# Nanobody design against the hydrogenase expression/formation protein of Caldimicrobium thiodismutans

Target sequence: MAKVLILGLGNILLRDEGLGVKLLQELEKEFLFPEEVILHDGGTGAFFLLPYLFSAEKVIIIDAVKSGNSPGTILFEPLSALPRDTLEKISLHEIGLPDLLRILEFAGKNFEEIFLAGIEPKNLEVGLELSEEVKRAIPELKEKILSLLKEWGISFQRVSKAP

Starting nanobody, numbered sequentially along the chain: QVQLQESGGGLVQPGGSLRLSCAASGSVSDLYDMGWYRQAPGKQREPVAISRSNGDLNYAEPVKGRFTISRDNAQNKVYLQMNSLKPEDTAVYYCWLRNRYSPESSWGQGTQVTVSS

Here is the predicted structure of the unmutated complex.
Amino acid sequence: MAKVLILGLGNILLRDEGLGVKLLQELEKEFLFPEEVILHDGGTGAFFLLPYLFSAEKVIIIDAVKSGNSPGTILFEPLSALPRDTLEKISLHEIGLPDLLRILEFAGKNFEEIFLAGIEPKNLEVGLELSEEVKRAIPELKEKILSLLKEWGISFQRVSKAP
Amino acid sequence: QVQLQESGGGLVQPGGSLRLSCAASGSVSDLYDMGWYRQAPGKQREPVAISRSNGDLNYAEPVKGRFTISRDNAQNKVYLQMNSLKPEDTAVYYCWLRNRYSPESSWGQGTQVTVSS
């Protein structure tokens, strides 16, 4: 089975910038995934992602990404369909995503598929709460992620919190 | 490398109970997700119950209300109390853990649970 990485990026202390990590946490709370699926809270640390990226063949990156659209706009695309300016705005410190991907390519790493699952942010000030525009977009983005997993043949179950 | 050893499997009649135990040979901490997967003949290995590092307990839908996961970090153990067992629960049950700072999982060798009259 191909390993799948669902990667939540961003800083939860900067309101909408935390949406990737928060949606990842929602997925982990709501679903049980098979062993080949790894959900990882990547924060903003680019180099700590390398073991996860090397292990995966299919990747979904969840992040707040400014792409020139109105707040709450969903961007759900393969990375190959995105302009470099958009990729540079992925919530990673130290180096940008294009340079990280180049490092992986030099090391012989190829991905079968790699997607951005993004939402246009409204508010990046210090704080813990997502803006209303982002909150309203999350259910649709979540469904797009789950639909892609189904297209990839991933069988998952909704969590039951029974005693 | 953490090594895992399961115990407590066996043959039981429908409606019966079993308690699975898993001992880890290395130090584990509350930084680990720990839990149980199972594999029935001819099927893929599937999650049963997971104790997340953040304290959340997640159960697969078929075991809702019948199985209870618990963990003892001081003794490096995780348990699965299985009540009201059904023939469809027949499988090899695997102890599992993963440190949240690594993509690598550790697996036990499995313990057979057979529910049959």

The structures and outcomes here are all computed, and none comes from an assay.

## Across the CDR loops

Round 1. Were the binder to take on Arg98→Ala, the predicted result would be a large loss of binding. This CDR3 arginine only grazes target Val37 and Ile38, yet with alanine the model finds no reliable placement for the nanobody. Such light contacts do not explain the loss, though the long side chain may support the shape of the loop. The starting design remains the incumbent.

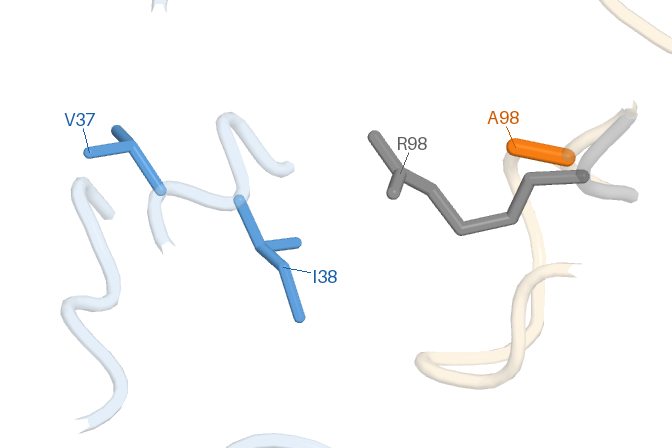
Arg98→Ala, with the old side chain in gray, the new one in orange, and target Val37 and Ile38 in blue. These views use one predicted model apiece and draw its polar contacts as dashes; some don't hold up in repeat predictions, and the text doesn't count them.

Round 2. With the incumbent as the baseline, Leu57→Gly/Ser102→Tyr lowers predicted affinity. Binder position 57 still brushes target Lys161, and position 102 keeps its backbone hydrogen bond to target Tyr52. Elsewhere, binder Tyr59 settles against target Ser160 and Lys161, while framework Pro47 leaves target Leu32. Glycine may loosen CDR2 or tyrosine may crowd CDR3, but the effects cannot be separated. Both edits are dropped.

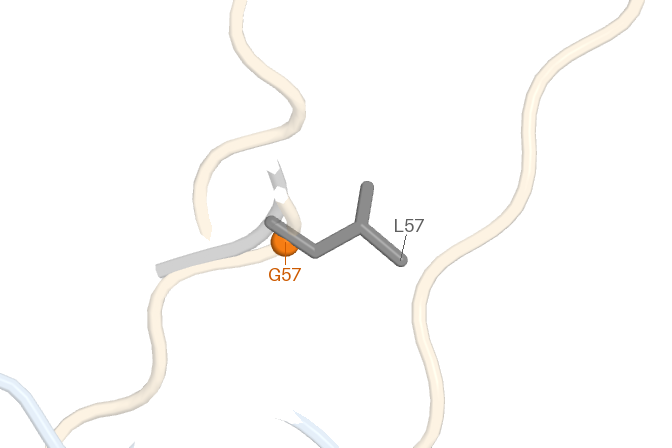
Leu57→Gly, with no target residue near enough to draw.

Round 3. Per the model, binding after Asp33→Leu/Arg52→Pro moves sharply downward. In the incumbent, Asp33 sits near the like charge of target Glu28, while binder Arg52 lies against that glutamate and forms a salt bridge with it. The variant has no dependable pose. Proline removes the positive charge and restricts the backbone, which plausibly outweighs any relief from removing the aspartate, though neither edit is tested alone. The incumbent stands.

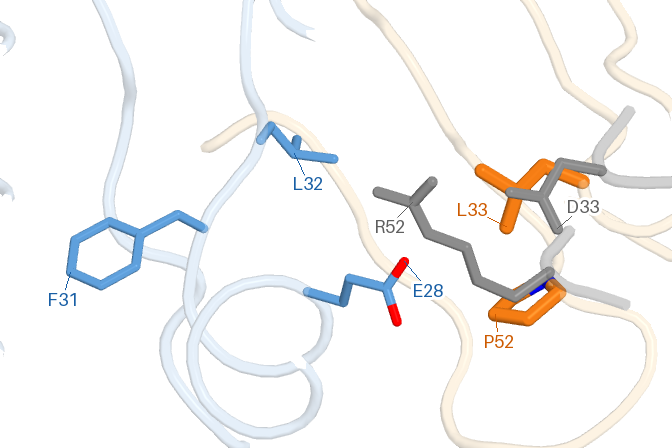
Asp33→Leu/Arg52→Pro with target Glu28, Phe31 and Leu32.

## CDR2 between target Glu28 and Ser160

Round 4. In the presence of Tyr59→Lys, modelled binding appears enhanced. Either residue pairs with target Ser160 through a backbone-to-backbone hydrogen bond, and the only contact change is the loss of the salt bridge between framework Arg45 and target Glu35. The contacts therefore do not account for the gain. Lys59 is carried forward in the new incumbent.

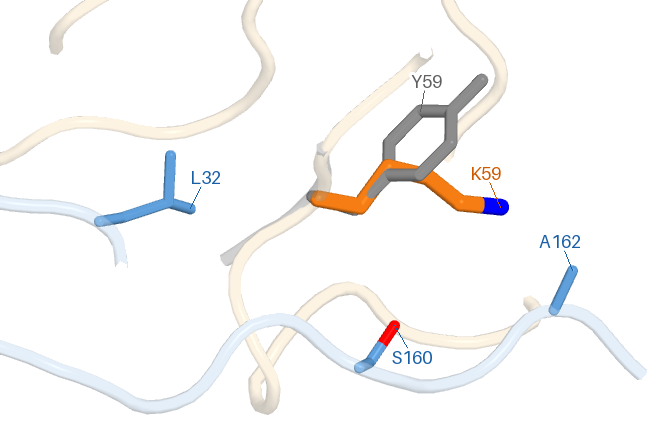
Tyr59→Lys with target Leu32, Ser160 and Ala162.

Round 5. Were the binder to take on Asn54→Asp/Asn58→Gln, the expected result would be an improvement in binding. Binder Asn54 has no lasting partner, whereas Asp54 forms a salt bridge with target Lys29. Binder Gln58 preserves the packing against target Leu32 and Val159 and adds a hydrogen bond to the backbone of target Glu28, probably because it reaches one methylene farther. Either new contact could contribute, and both edits join the incumbent.

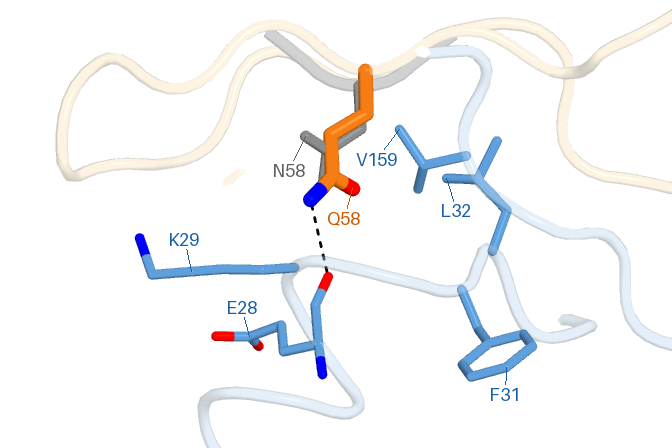
Asn58→Gln with target Glu28, Lys29, Phe31, Leu32 and Val159.

Round 6. Against that incumbent, Arg52→His/Tyr101→Leu greatly lowers computed affinity. Histidine, shorter and mostly uncharged, loses both the packing and the salt bridge that arginine makes with target Glu28. Binder Leu101 retains the backbone hydrogen bond to target Tyr52. Binder Gln58 gains a bond to the backbone of target Lys29, but binder Lys59 lets go of target Ser160. The missing arginine is the likelier cause, although the pairing leaves that unproven. Neither edit is kept.

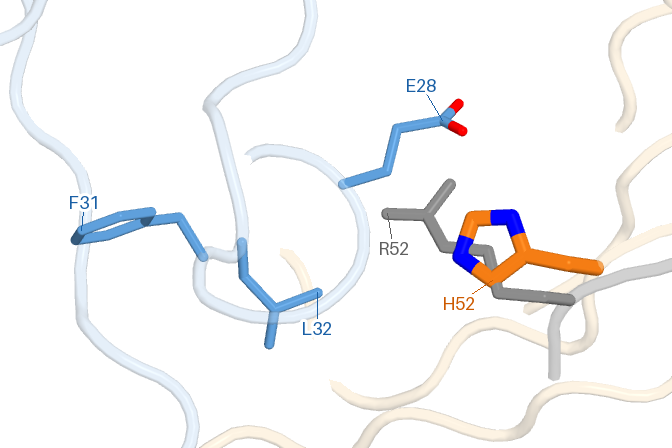
Arg52→His with target Glu28, Phe31 and Leu32.

Round 7. Per the model, binding after Gln58→Asn/Tyr101→Phe falls far below that of the incumbent. Binder Asn58 still rests on target Leu32 and Val159 but no longer bonds to the backbone of target Glu28. Binder Phe101 merely skims target Tyr52, without the earlier hydrogen bond. Binder Arg52 and Arg100 also lose their salt bridges to Glu28, which suggests that these small edits together unsettle a whole polar network. Both are discarded.

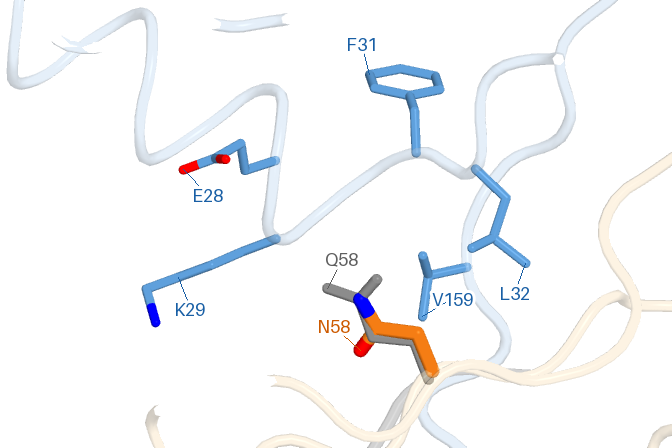
Gln58→Asn with target Glu28, Lys29, Phe31, Leu32 and Val159.

## CDR3 beside target Tyr52

Round 8. In the presence of Ser102→Asn, predicted binding appears essentially unaffected. The hydrogen bond to target Tyr52 comes from the binder's backbone, which may be why another small polar side chain serves about as well. Framework Pro47 loses contact with target Phe33 at no evident cost. The incumbent keeps Ser102.

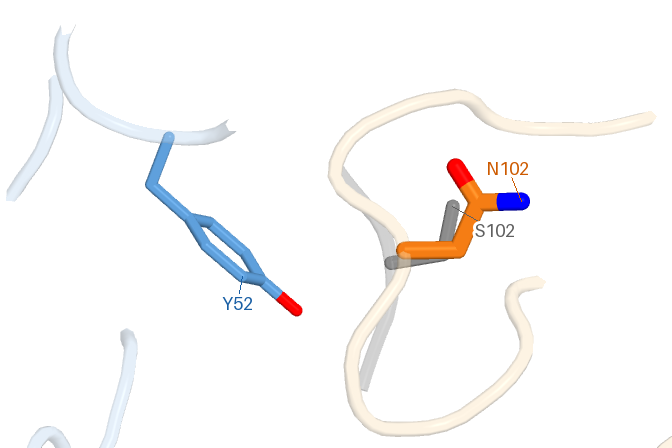
Ser102→Asn beside target Tyr52.

Round 9. Were the binder to take on Tyr101→Asp, the computed result would be stronger binding. The backbone hydrogen bond to target Tyr52 persists and no new contact appears, so the contacts leave the gain unexplained. The aromatic ring is evidently dispensable, and a small charged side chain may simply suit this part of the loop better. Asp101 enters the incumbent.

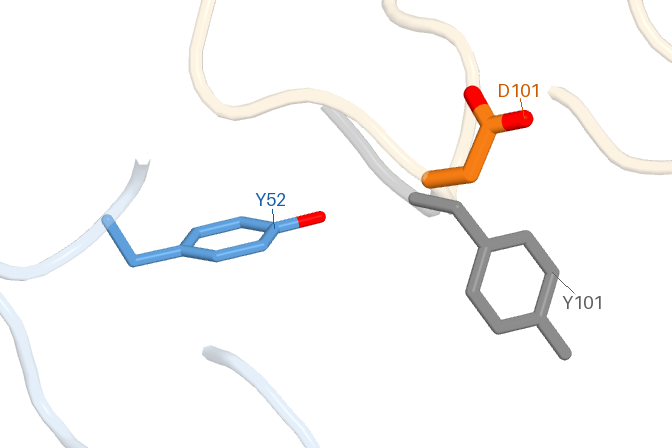
Tyr101→Asp beside target Tyr52.

## The loops facing target Lys29, Tyr52 and Ser160

Round 10. With the incumbent as the baseline, Asp56→Asn keeps predicted affinity about level. The CDR2 aspartate forms a salt bridge with target Lys29, while the neutral amide makes only glancing contact. This bridge seems to add little, as is common when a charge pair competes with water. Asp56 stays in the binder.

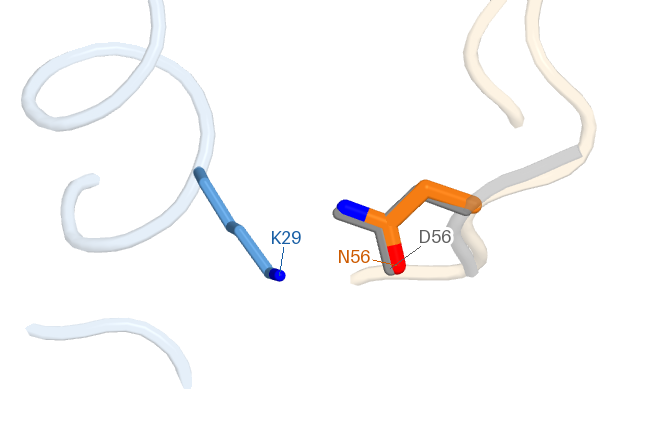
Asp56→Asn beside target Lys29.

Round 11. Per the model, binding after Asp54→Val/Ser102→Thr moves steeply downward. In the current incumbent Asp54 only brushes target Lys29, and valine has no stable contact at all. Binder Thr102 keeps the backbone bond to target Tyr52, and binder Gln58 gains one to the backbone of target Lys29. These modest changes do not explain so large a drop. Both new side chains are β-branched and might strain their loops, and neither is retained.

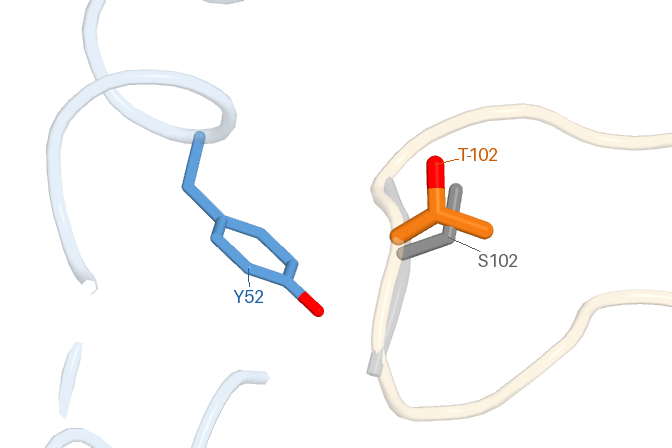
Ser102→Thr beside target Tyr52.

Round 12. In the presence of Lys59→His, modelled binding appears about the same. Histidine maintains the backbone pairing with target Ser160 and adds a further hydrogen bond from its own backbone to that serine. An extra bond in a predicted structure is thus no guarantee of a better design. The incumbent keeps Lys59.

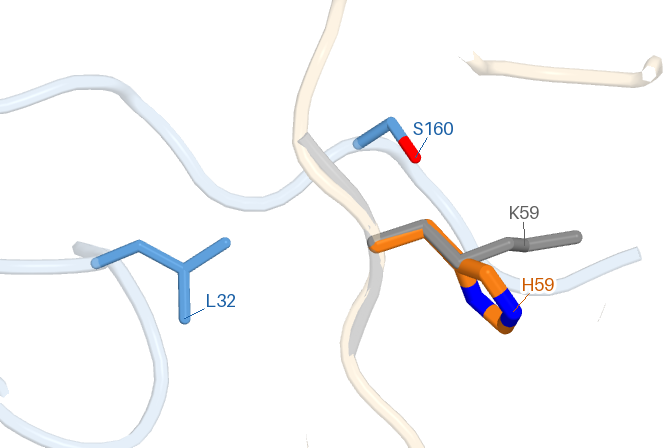
Lys59→His with target Leu32 and Ser160.

Round 13. Were the binder to take on Asp54→Asn/Arg100→Ile, the predicted result would be a loss of binding. Binder Asn54 gives up the light touch on target Lys29. Binder Ile100 holds the backbone bond to target Tyr52 but cannot replace arginine's salt bridge to target Glu28. New packing between framework Glu61 and target Ser160 does not make up the difference. Poorer charge matching at either position is a reasonable inference, and the incumbent is unchanged.

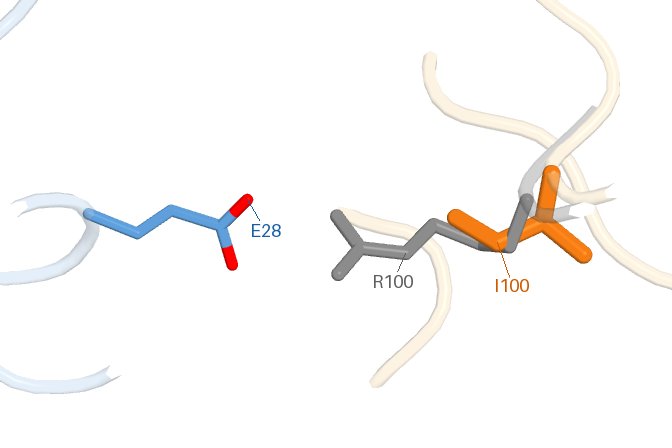
Arg100→Ile beside target Glu28.

## Around target Glu28

Round 14. Relative to the incumbent, Asp33→Arg lowers expected affinity by a wide margin. Locally the edit looks attractive, since it replaces a like charge near target Glu28 with a salt bridge. Binder Arg98 also gains bonds to target Glu35, and binder Glu61 a hydrogen bond to target Ser160. However, binder Arg100 loses its bridge to Glu28, and binder Arg45 loses its bridge to Glu35, which is present again in this incumbent. The new arginine may compete for a glutamate that is already paired, and Asp33 may help balance the binder's nearby positive charges. The edit is dropped.

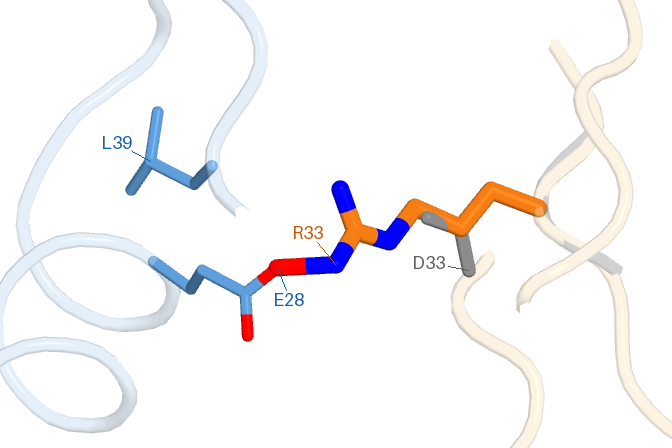
Asp33→Arg with target Glu28 and Leu39.

Round 15. Per the model, binding after Arg52→Ile/Asp56→Ser moves far downward. The edits remove the charges that pair with target Glu28 and Lys29, respectively, and no trustworthy complex emerges. Neutralizing position 56 is tolerated in round 10, so suspicion falls mainly on the loss of Arg52, although serine itself is not tested alone. The incumbent is retained.

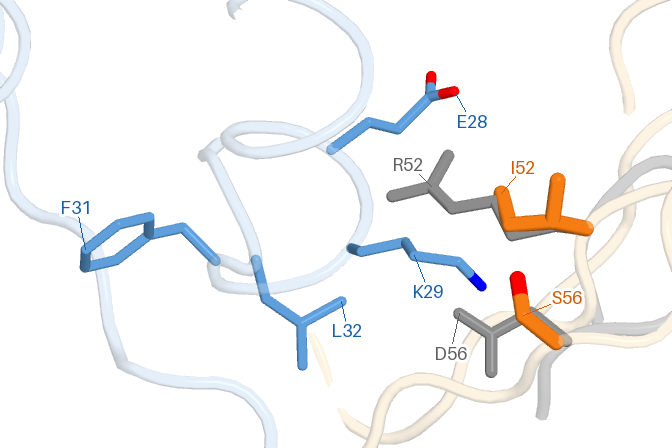
Arg52→Ile/Asp56→Ser laid onto the incumbent's pose, with target Glu28, Lys29, Phe31 and Leu32.

Round 16. In the presence of Gln58→Tyr/Pro103→Leu, predicted binding appears greatly diminished. In the incumbent, Gln58 bonds to the backbone of target Glu28 and lies against target Leu32 and Val159, while Pro103 nestles against target Pro51, Tyr52 and Ser55. The variant cannot be placed with confidence. Tyrosine may be too bulky, or CDR3 may need the rigidity of proline. Neither edit is kept.

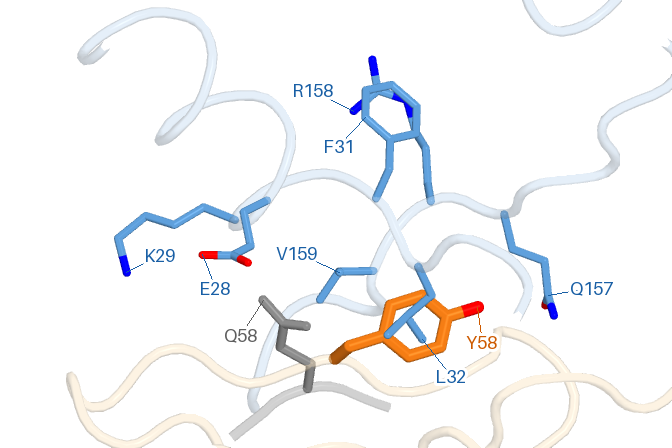
Gln58→Tyr laid onto the incumbent's pose, with target residues including Glu28, Leu32 and Val159.

## The whole interface

The best design carries Asn54→Asp/Asn58→Gln/Tyr59→Lys/Tyr101→Asp. It has a confidently modelled interface and is predicted to bind far better than the starting nanobody.

Final sequence: QVQLQESGGGLVQPGGSLRLSCAASGSVSDLYDMGWYRQAPGKQREPVAISRSDGDLQKAEPVKGRFTISRDNAQNKVYLQMNSLKPEDTAVYYCWLRNRDSPESSWGQGTQVTVSS

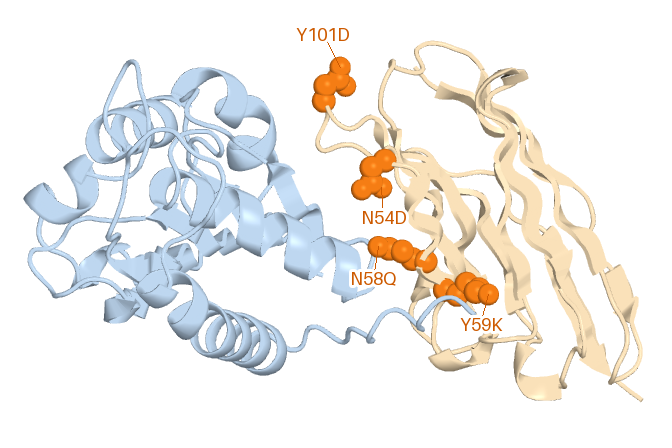
The final complex, with the target in pale blue, the binder in pale orange and the side chains that differ from the start as orange spheres.

The predictions favor a binder that surrounds target Glu28, with arginines at 52 and 100 for its charge and glutamine at 58 for its backbone. Binder Pro47, Ile50 and Gln58 cover the hydrophobic target Leu32, while framework Tyr37, Arg45 and Trp107 meet target Glu35. In CDR3, Arg98 matters more than its modest contact with target Ile38 suggests, and Pro103 supplies compact packing beside target Tyr52.

Side chains also count where the binder bonds through its backbone. Lysine or histidine is favored over tyrosine at 59, aspartate is favored over tyrosine at 101, and serine or asparagine suits 102. Near target Lys29, aspartate at 54 looks useful but is never tested alone, whereas 56 accepts asparagine as readily as aspartate.

The predictions argue against trimming binder Arg98 to alanine or adding an arginine at 33. On the weaker evidence of paired edits, they also argue against replacing Arg52, Gln58, Arg100 or Pro103, and against β-branched side chains at 54 and 102.